The starting design is a 90-residue helical minibinder that lays two helices across a set of loops on its target, an endonuclease/exonuclease/phosphatase domain-containing protein from Erythrobacteraceae.

Target sequence: MQLTFASYNIHKAVGIDRRRDPGRILAVIAEMEADVVALQEVDIRIGTRASVLDRVAIAEMGYQVASRPTRPASLGWHGNALLVRQGIEVIDVEADDLPRIEPRGAVRARINADGHEICVTGMHLDLSGLRRKRQFAHVCNASRAPGLPAVMMGDCNEWLRPIGGELGLAAHWNVVDPGHSFPSRRPVLSLDRMMHTPHWQVMEARVHATALSRQASDHLPIRATLALD

Starting binder sequence: MSIAEQIRRNRAYLRVLQELIREADRDIAETARRLAEARAALRRSGGAREDREEVEYLADLLAQLRYEQDMIRRAARITAERIARLERMQ

The two are predicted to dock like this:
């Protein structure tokens, strides 16, 4: 069984032209043809913290939202949401509140795809290196706790070293690095990462770079197709 | 890959990083000017909600641009050090 996972920091739908345009973001999501999409920065940070994406449009694209909204108008949890293709069962959704100066968090869902129960986590880690390490350790442990095949992905705000290696987590997680995702206009940093438990085999991994994705956000999406025996 | 090829690739990468740093300097300066203007407008309106929201938006954008530039500067320093090591091996 194979599933395609994607992660995309959508920058509140603000493109490199400094214009907010949710339509471009939705079009990029459609281009990826992913089964699960982890989104970051899906909500305005002030006021009602309103979603920048229309829930009806998401449903019309064939996705359901797995999220614990921060506010009633929000799509995500501190900007984090999971989109799961309709037809895949979402069993439950949990949200992590990760203390920081800037709002950061993670959203975790248990899903059932073709009889396989899977744990999927979307995250957006802190800018501070010390808090980021604590946050990453917490997310790794929480994602493994059910004992299921697991994938976690998101904007890790780290590019210089293997994430989690100094914390002794490498034995439990394999890192997928599809390439440079930031800045989208001329990618030079790999801020967006995906990790999986040993149950998975990587079939394909890439940065999703198209004419549209280079303009729609300051990050490029990453995607990978993973196989579970 | 030869040492010479590694040096060429790292030099090309460093040039892109340096260009991005200069672009970020311009974006930071422009955003700082817009923030100053937004703060003045907020003072003139006596704290109007739209003006508060604009100030908060621009302040957050400026902090993000500065952080991103700092990441690129660190990558440039590491790349320059790598080039120096490779040059000593030639």
């Amino acid at each position: 069984m194979q599933l395609t996972f994607a992660s995309y920091n959508i920058h509140k739908a603000v493109g490199i032209d400094r214009r907010r345009d949710p339509g471009r973001i939705l079009a990029v999501i459609a281009e990826m043809e992913a089964d699960v999409v982890a989104l970051q920065e899906v909500d305005i940070r002030i006021g009602t913290r309103a979603s920048v994406l229309d829930r009806v449009a998401i449903a019309e694209m064939g996705y359901q939202v797995a999220s614990r909204p921060t506010r009633p108008a929000s799509l995500g949890w501190h900007g984090n949401a999971l989109l799961v293709r309709q037809g895949i069962e979402v069993i439950d959704v949990e949200a992590d509140d990760l203390p920081r100066i800037e709002p950061r968090g993670a959203v975790r869902a248990r899903i059932n795809a073709d009889g396989h129960e899977i744990c999927v986590t979307g995250m957006h880690l802190d800018l501070s290196g010390l808090r980021r390490k604590r946050q990453f350790a917490h997310v790794c442990n929480a994602s493994r706790a059910p004992g299921l095949p697991a994938v976690m992905m998101g904007d890790c705000n780290e590019w210089l070293r293997p994430i989690g290696g100094e914390l002794g987590l490498a034995a439990h997680w394999n890192v997928v690095d599809p390439g440079h995702s930031f800045p989208s206009r001329r990618p030079v940093l790999s801020l967006d990462r995906m990790m999986h438990t040993p149950h998975w085999q990587v079939m394909e991994a890439r940065v999703h770079a198209t004419a549209l994705s280079r303009q729609a956000s300051d990050h490029l999406p990453i995607r990978a197709t993973l196989a579970l025996d | 890959m030869s040492i010479a090829e590694q040096i060429r690739r790292n030099r090309a990468y460093l040039r892109v990083l340096q260009e991005l740093i200069r672009e970020a300097d311009r974006d930071i300066a422009e955003t700082a000017r817009r923030l100053a203007e937004a703060r003045a407008a907020l003072r003139r309106s006596g704290g109007a909600r739209e003006d508060r929201e604009e100030v908060e938006y621009l302040a957050d954008l400026l902090a993000q641009l500065r952080y991103e530039q700092d990441m690129i500067r660190r990558a440039a320093r590491i790349t320059a050090e790598r080039i120096a090591r490779l040059e000593r091996m030639q």

On the binder's first helix, Tyr13, Val16, Leu17 and Leu20 cover the target loop bearing Pro183, Arg186 and Val188, while Glu19, Glu23 and Asp27 pair with target arginines. On its second helix, Met71, Arg74 and Ala75 gather around target Trp159, and Ile78 rests on target Leu160.

Nothing here is measured: the structures and effects on binding are a prediction model's presumably reasonable guesses. Each step mutates the current lead, the best-ranked design up to that point.

## Step 1: Y13Q

What does Y13Q, on the first helix, do to the starting design?

The variant ranks worse and is dropped. Binder Tyr13 lies against target Val188 and hydrogen-bonds to its backbone, whereas glutamine only grazes target Val188 and Leu189. Glutamine can also donate hydrogen bonds, but it probably lacks the ring's reach and packing surface.

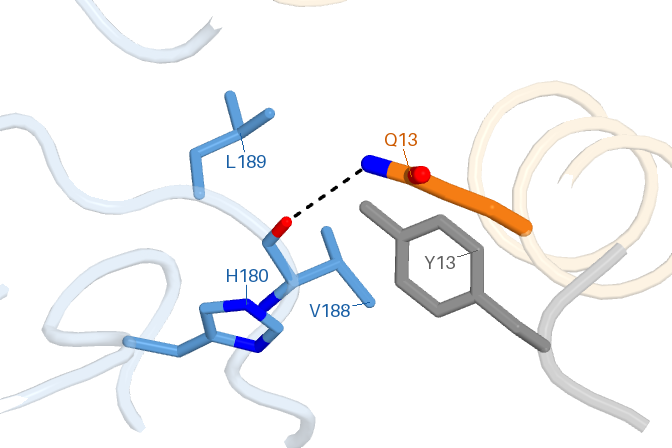
Y13Q near target His180, Val188 and Leu189, with the old side chain gray, the new one orange and target residues blue. Only one of the repeated predictions is pictured each time, with dashes for its possible hydrogen bonds; the text goes by what most predictions agree on, which may be fewer bonds.

## Step 2: A75G and I78A

How does the design fare when A75G and I78A trim the second helix?

Predicted affinity rises sharply, and this becomes the current lead. Binder Ala75 sat against target Trp159, which Gly75 only brushes, while Ala78 keeps the contact with target Leu160. The pose shifts: binder Tyr57 and Gln64 settle against target Arg18, and binder Asp60 forms a salt bridge with it. Binder Glu19 and Glu23 lose their salt bridges, and Leu20 leaves target Pro183. Less bulk may let the helix seat better, though neither mutation can be credited alone.

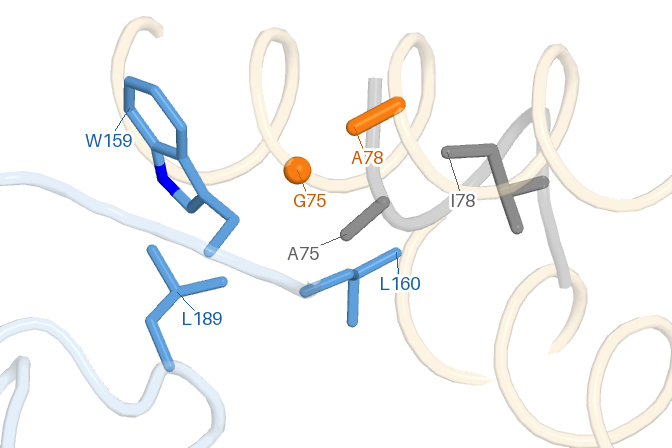
A75G and I78A beside target Trp159, Leu160 and Leu189.

## Step 3: Y13L and L61Q

What follows from Y13L and L61Q, one on each helix?

The pair is predicted to be very damaging and is not kept. In the current lead, Tyr13 hydrogen-bonds to the backbone of target Val188, and Leu61 lightly touches target Arg18. Leucine cannot make that hydrogen bond, but the variant has no reliable placement, so the cause is unclear.

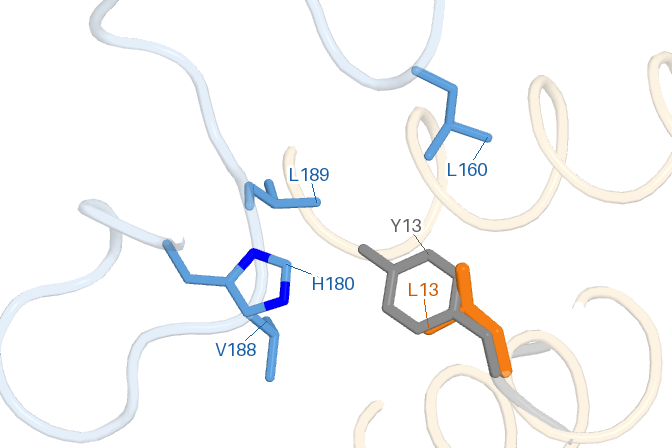
Y13L laid onto the earlier pose, with target Leu160, His180, Val188 and Leu189.

## Step 4: G75V

Does G75V, which adds a branched side chain to the second helix, change the ranking?

It ranks far worse, so Gly75 stays. Valine presses on target Trp159 where glycine hardly reached it, and the binder moves. Its Glu19 and Leu20 recover earlier contacts, but its Tyr57, Asp60 and Gln64 all let go of target Arg18. This partial reversal of step 2 suggests that bulk here obstructs the preferred seating.

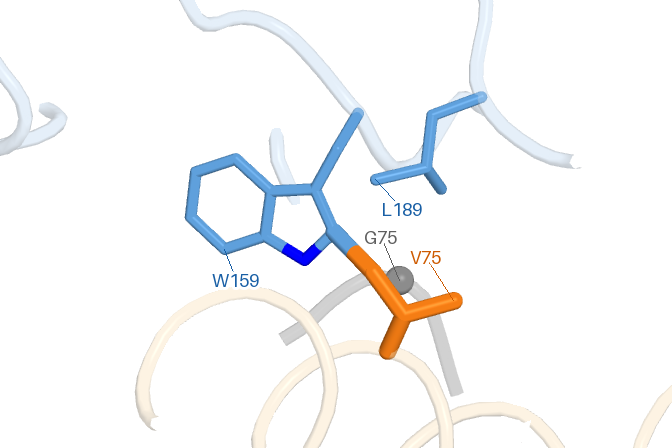
G75V next to target Trp159 and Leu189.

## Step 5: L17Y and L61M

What happens when L17Y and L61M replace a leucine on each helix?

The variant comes out far behind in the prediction, and both leucines remain. Binder Leu17 rests on target Val188, and binder Leu61 skims target Arg18. Tyrosine may be too large for the first site, but without a dependable pose the two effects cannot be separated.

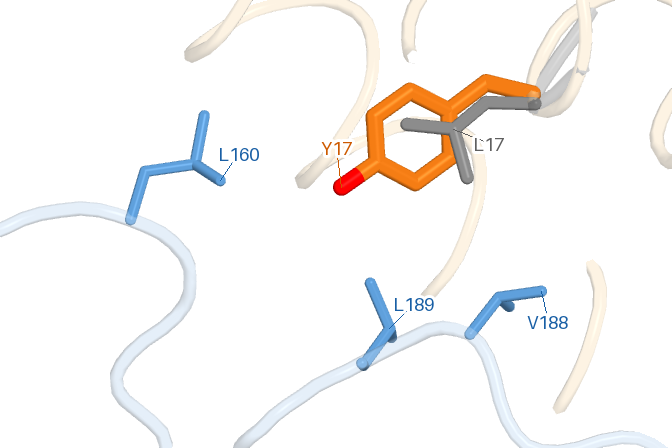
L17Y superimposed on the earlier pose, near target Leu160, Val188 and Leu189.

## Step 6: L61Q

How does L61Q do by itself?

Predicted affinity falls steeply, and the current lead stands. Binder Leu61 has only a glancing contact with target Arg18, yet with glutamine the binder cannot be placed with confidence. The contacts do not explain so large an effect. Since this mutation is enough alone, step 3 says little about Y13L.

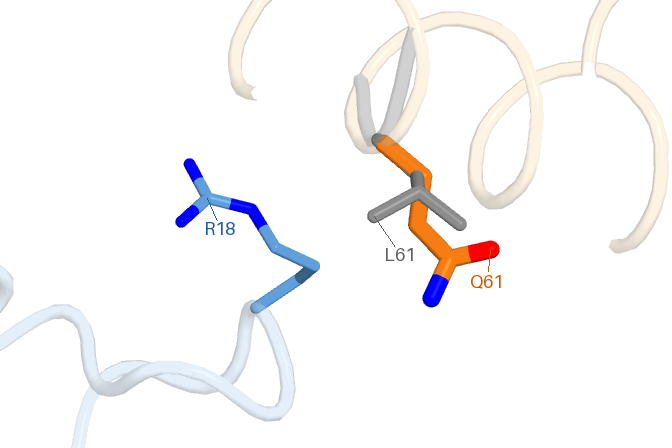
L61Q laid onto the earlier pose beside target Arg18.

## Step 7: M71D and A78V

Where do M71D and A78V, both on the second helix, leave the design?

It underperforms badly in silico and is set aside. Binder Met71 nestles among target Leu127, Trp159, Phe182 and Leu191, with a backbone hydrogen bond to Trp159, while binder Ala78 meets target Leu160. No trustworthy pose emerges for the variant. Burying aspartate's charge among nonpolar groups is a likely cost, although valine may contribute.

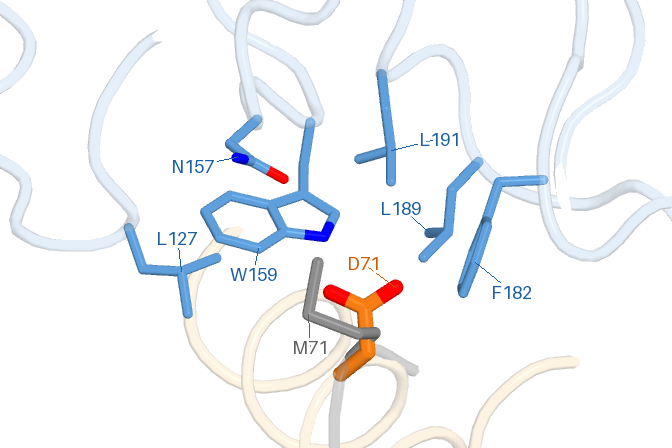
M71D overlaid on the earlier pose, among target Leu127, Asn157, Trp159, Phe182, Leu189 and Leu191.

## Step 8: Y57I and M71V

What is the effect of two nonpolar replacements, Y57I and M71V?

They rank far worse, and neither is carried forward. Binder Tyr57 normally leans on target Arg18, and binder Met71 fills the pocket by target Trp159; the variant's position is uncertain. Both new side chains are shorter and branch close to the backbone, so either may fail to reach its partners.

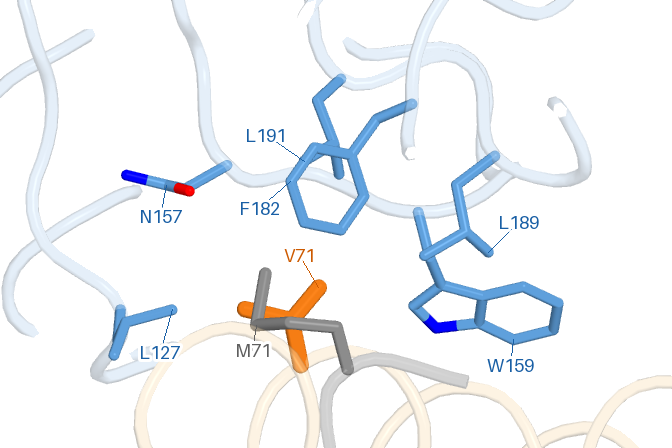
M71V with target Leu127, Asn157, Trp159, Phe182, Leu189 and Leu191.

## Step 9: M71L and R74Q

How do M71L and R74Q, a helical turn apart, compare with the current lead?

They come out far behind in the prediction and are discarded. Binder Gln74 touches target Trp159 as arginine did, but binder Leu71 only skirts the pocket that methionine filled. A new hydrogen bond from binder Gln64 to target His11 does not compensate. The loosely filled pocket is the likelier cause, though the lost charge could matter too.

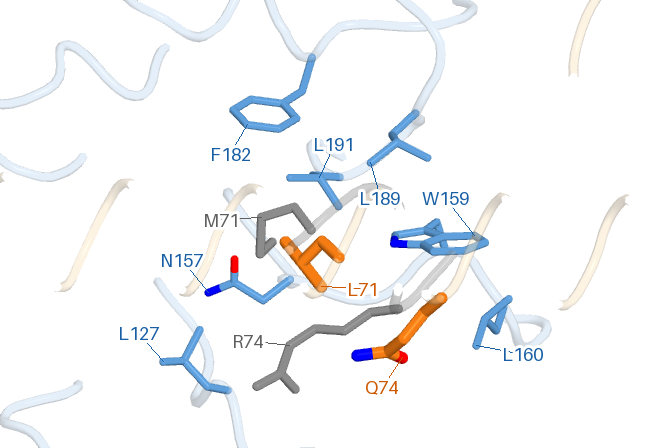
M71L and R74Q amid target Leu127, Asn157, Trp159, Leu160, Phe182, Leu189 and Leu191.

## Step 10: Y13I and M71K

What comes of combining Y13I with M71K?

Predicted affinity falls, leaving the current lead in place. Binder Ile13 contacts target Val188 and Leu189 without tyrosine's hydrogen bond. Binder Lys71 lies along target Leu127 and Trp159, forms a salt bridge with target Asp155, and hydrogen-bonds to target Asn157 and His219. The pose shifts, drawing binder Leu17 and Leu20 off target Val188. The new polar contacts apparently do not repay what is lost.

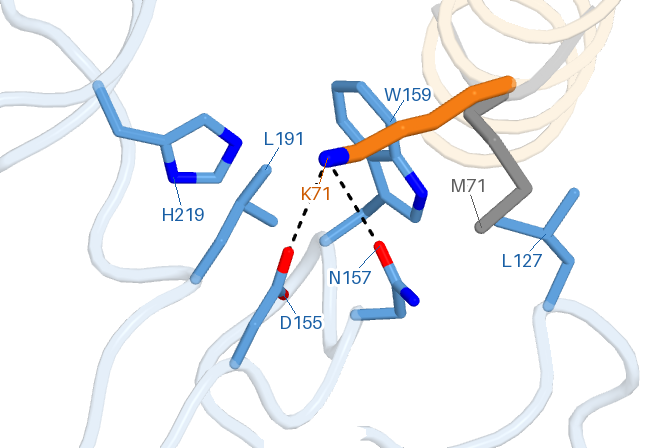
M71K with the old binder laid onto the new pose, near target Leu127, Asp155, Asn157, Trp159, Leu191 and His219.

## Step 11: A78L and R82F

What do A78L and R82F do toward the end of the second helix?

They are predicted to be tolerated, ranking about level, and are not adopted. Binder Ala78 and Arg82 both touched target Leu160; Leu78 now meets target Trp159 and Phe82 meets target Pro162. Binder Glu68 also leaves target Phe182. This region seems able to trade one set of contacts for another.

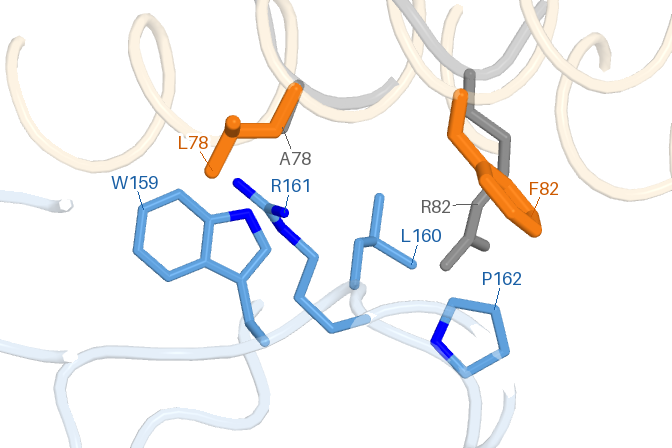
A78L and R82F alongside target Trp159, Leu160, Arg161 and Pro162.

## Step 12: G75Y

How does the second helix respond to the aromatic ring of G75Y?

The mutation is predicted to be severely damaging, so glycine is retained. Binder Gly75 sits just within reach of target Trp159, Leu160 and Leu189, and the tyrosine variant finds no convincing placement. As with valine, a shortage of room is the plausible reason.

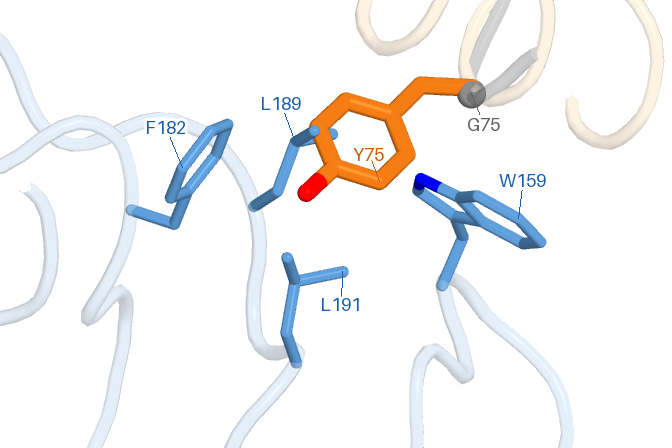
G75Y placed on the earlier pose, with target Trp159, Phe182, Leu189 and Leu191.

## Step 13: E54R

What does E54R, a charge reversal on the second helix, bring?

It outperforms the current lead in silico and takes its place. Neither glutamate nor arginine at binder position 54 keeps a steady contact with the target, so the contacts offer no explanation. An effect on the binder's own stability or charge distribution is possible.

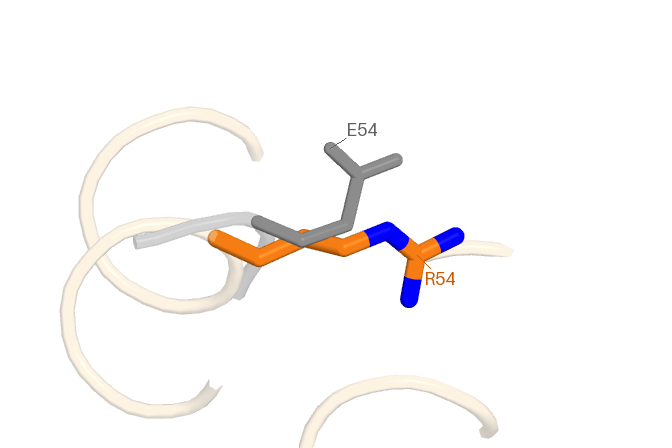
E54R, with no target residue close enough to be drawn.

## Step 14: M71A

What happens when M71A shortens that side chain to a methyl group?

Predicted affinity falls a long way, and methionine stays. The variant has no reliable pose, and alanine is presumably too short to span target Leu127, Trp159, Phe182 and Leu191 as methionine does. With no accompanying mutation, this loss can be assigned to binder position 71.

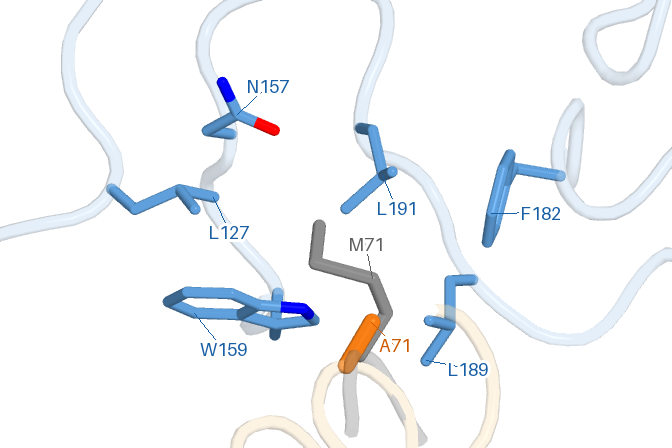
M71A laid onto the earlier pose, among target Leu127, Asn157, Trp159, Phe182, Leu189 and Leu191.

## Step 15: Y13P

Where does Y13P, on the first helix, rank?

It ranks far worse and is dropped. Proline still touches target Val188, but tyrosine's hydrogen bond is gone. The binder shifts, gaining contacts with target Pro183 and Arg186 while its Tyr57 and Asp60 release target Arg18. Proline's tendency to distort helices may add to the cost of the missing bond.

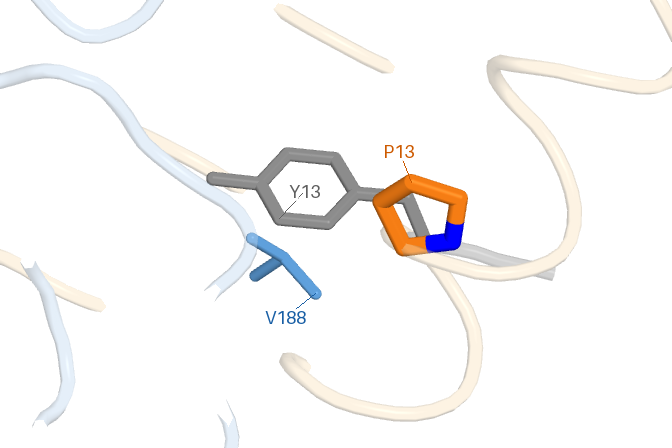
Y13P beside target Val188, with the old binder laid onto the new pose.

## Step 16: R77M

Does R77M, which removes a charge from the second helix, make a difference?

It comes out roughly even in the prediction, so the current lead keeps Arg77. Neither side chain engages the target consistently, which fits the result. Elsewhere, binder Leu61 closes in on target Arg18 and binder Glu68 loses touch with target Phe182.

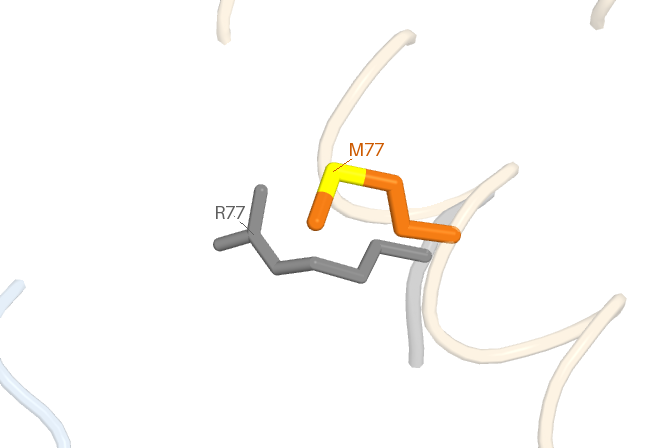
R77M, with no target residue near enough to show.

## Step 17: L20A

How does the design fare with L20A on the first helix?

The mutation is predicted to be advantageous and is kept. Binder Leu20 contacted target Arg186 and Val188, while alanine retains only Val188. Binder Glu23 now lies against target Arg186, binder Tyr13 against target His180, and binder Gln6 against target Ile163. Binder Glu68 moves away from target Phe182 and the like-charged Asp218. The smaller side chain may let its neighbors settle and ease that repulsion.

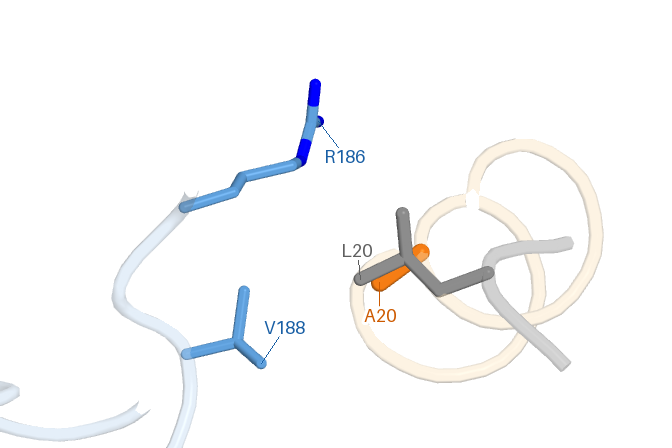
L20A next to target Arg186 and Val188.

## What the target wants

The best design overall carries E54R, L20A, A75G and I78A. It ranks far better than the start, and its interface is predicted with confidence.

Final binder sequence: MSIAEQIRRNRAYLRVLQEAIREADRDIAETARRLAEARAALRRSGGAREDRERVEYLADLLAQLRYEQDMIRRGARATAERIARLERMQ

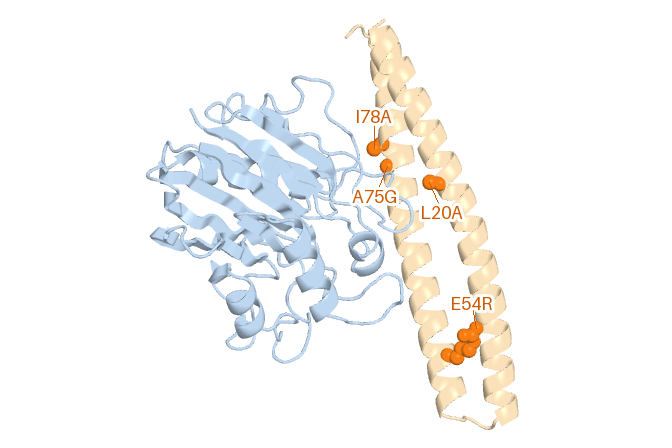
The whole final complex, with the target pale blue, the binder pale orange and the side chains that differ from the start as orange spheres.

The predictions favor a long, flexible, nonpolar side chain at binder position 71, where methionine fills the pocket of target Leu127, Trp159, Phe182 and Leu191. At binder position 13 they favor tyrosine, whose ring meets target His180 and which hydrogen-bonds to the backbone of target Val188. Every variant replacing either residue ranks worse, though several carry a second mutation.

Around these anchors, the predictions favor small binder residues: glycine at 75, facing target Trp159, and alanine at 20, beside target Val188. Binder positions 78 and 82 appear more permissive. In the preferred pose, binder Tyr57, Asp60, Leu61 and Gln64 surround target Arg18 with packing and an opposite charge, while binder Glu23, Glu68 and Arg82 pair with target Arg186, Arg185 and Glu166, respectively. Arginine is also favored at binder position 54, for reasons the contacts do not reveal.

On the binder, the predictions argue against bulk at 75, a shorter or charged residue at 71, glutamine at 61 and giving up the tyrosine at 13. They favor a binder that sits well across all these loops over one that gains a local contact at the expense of that fit.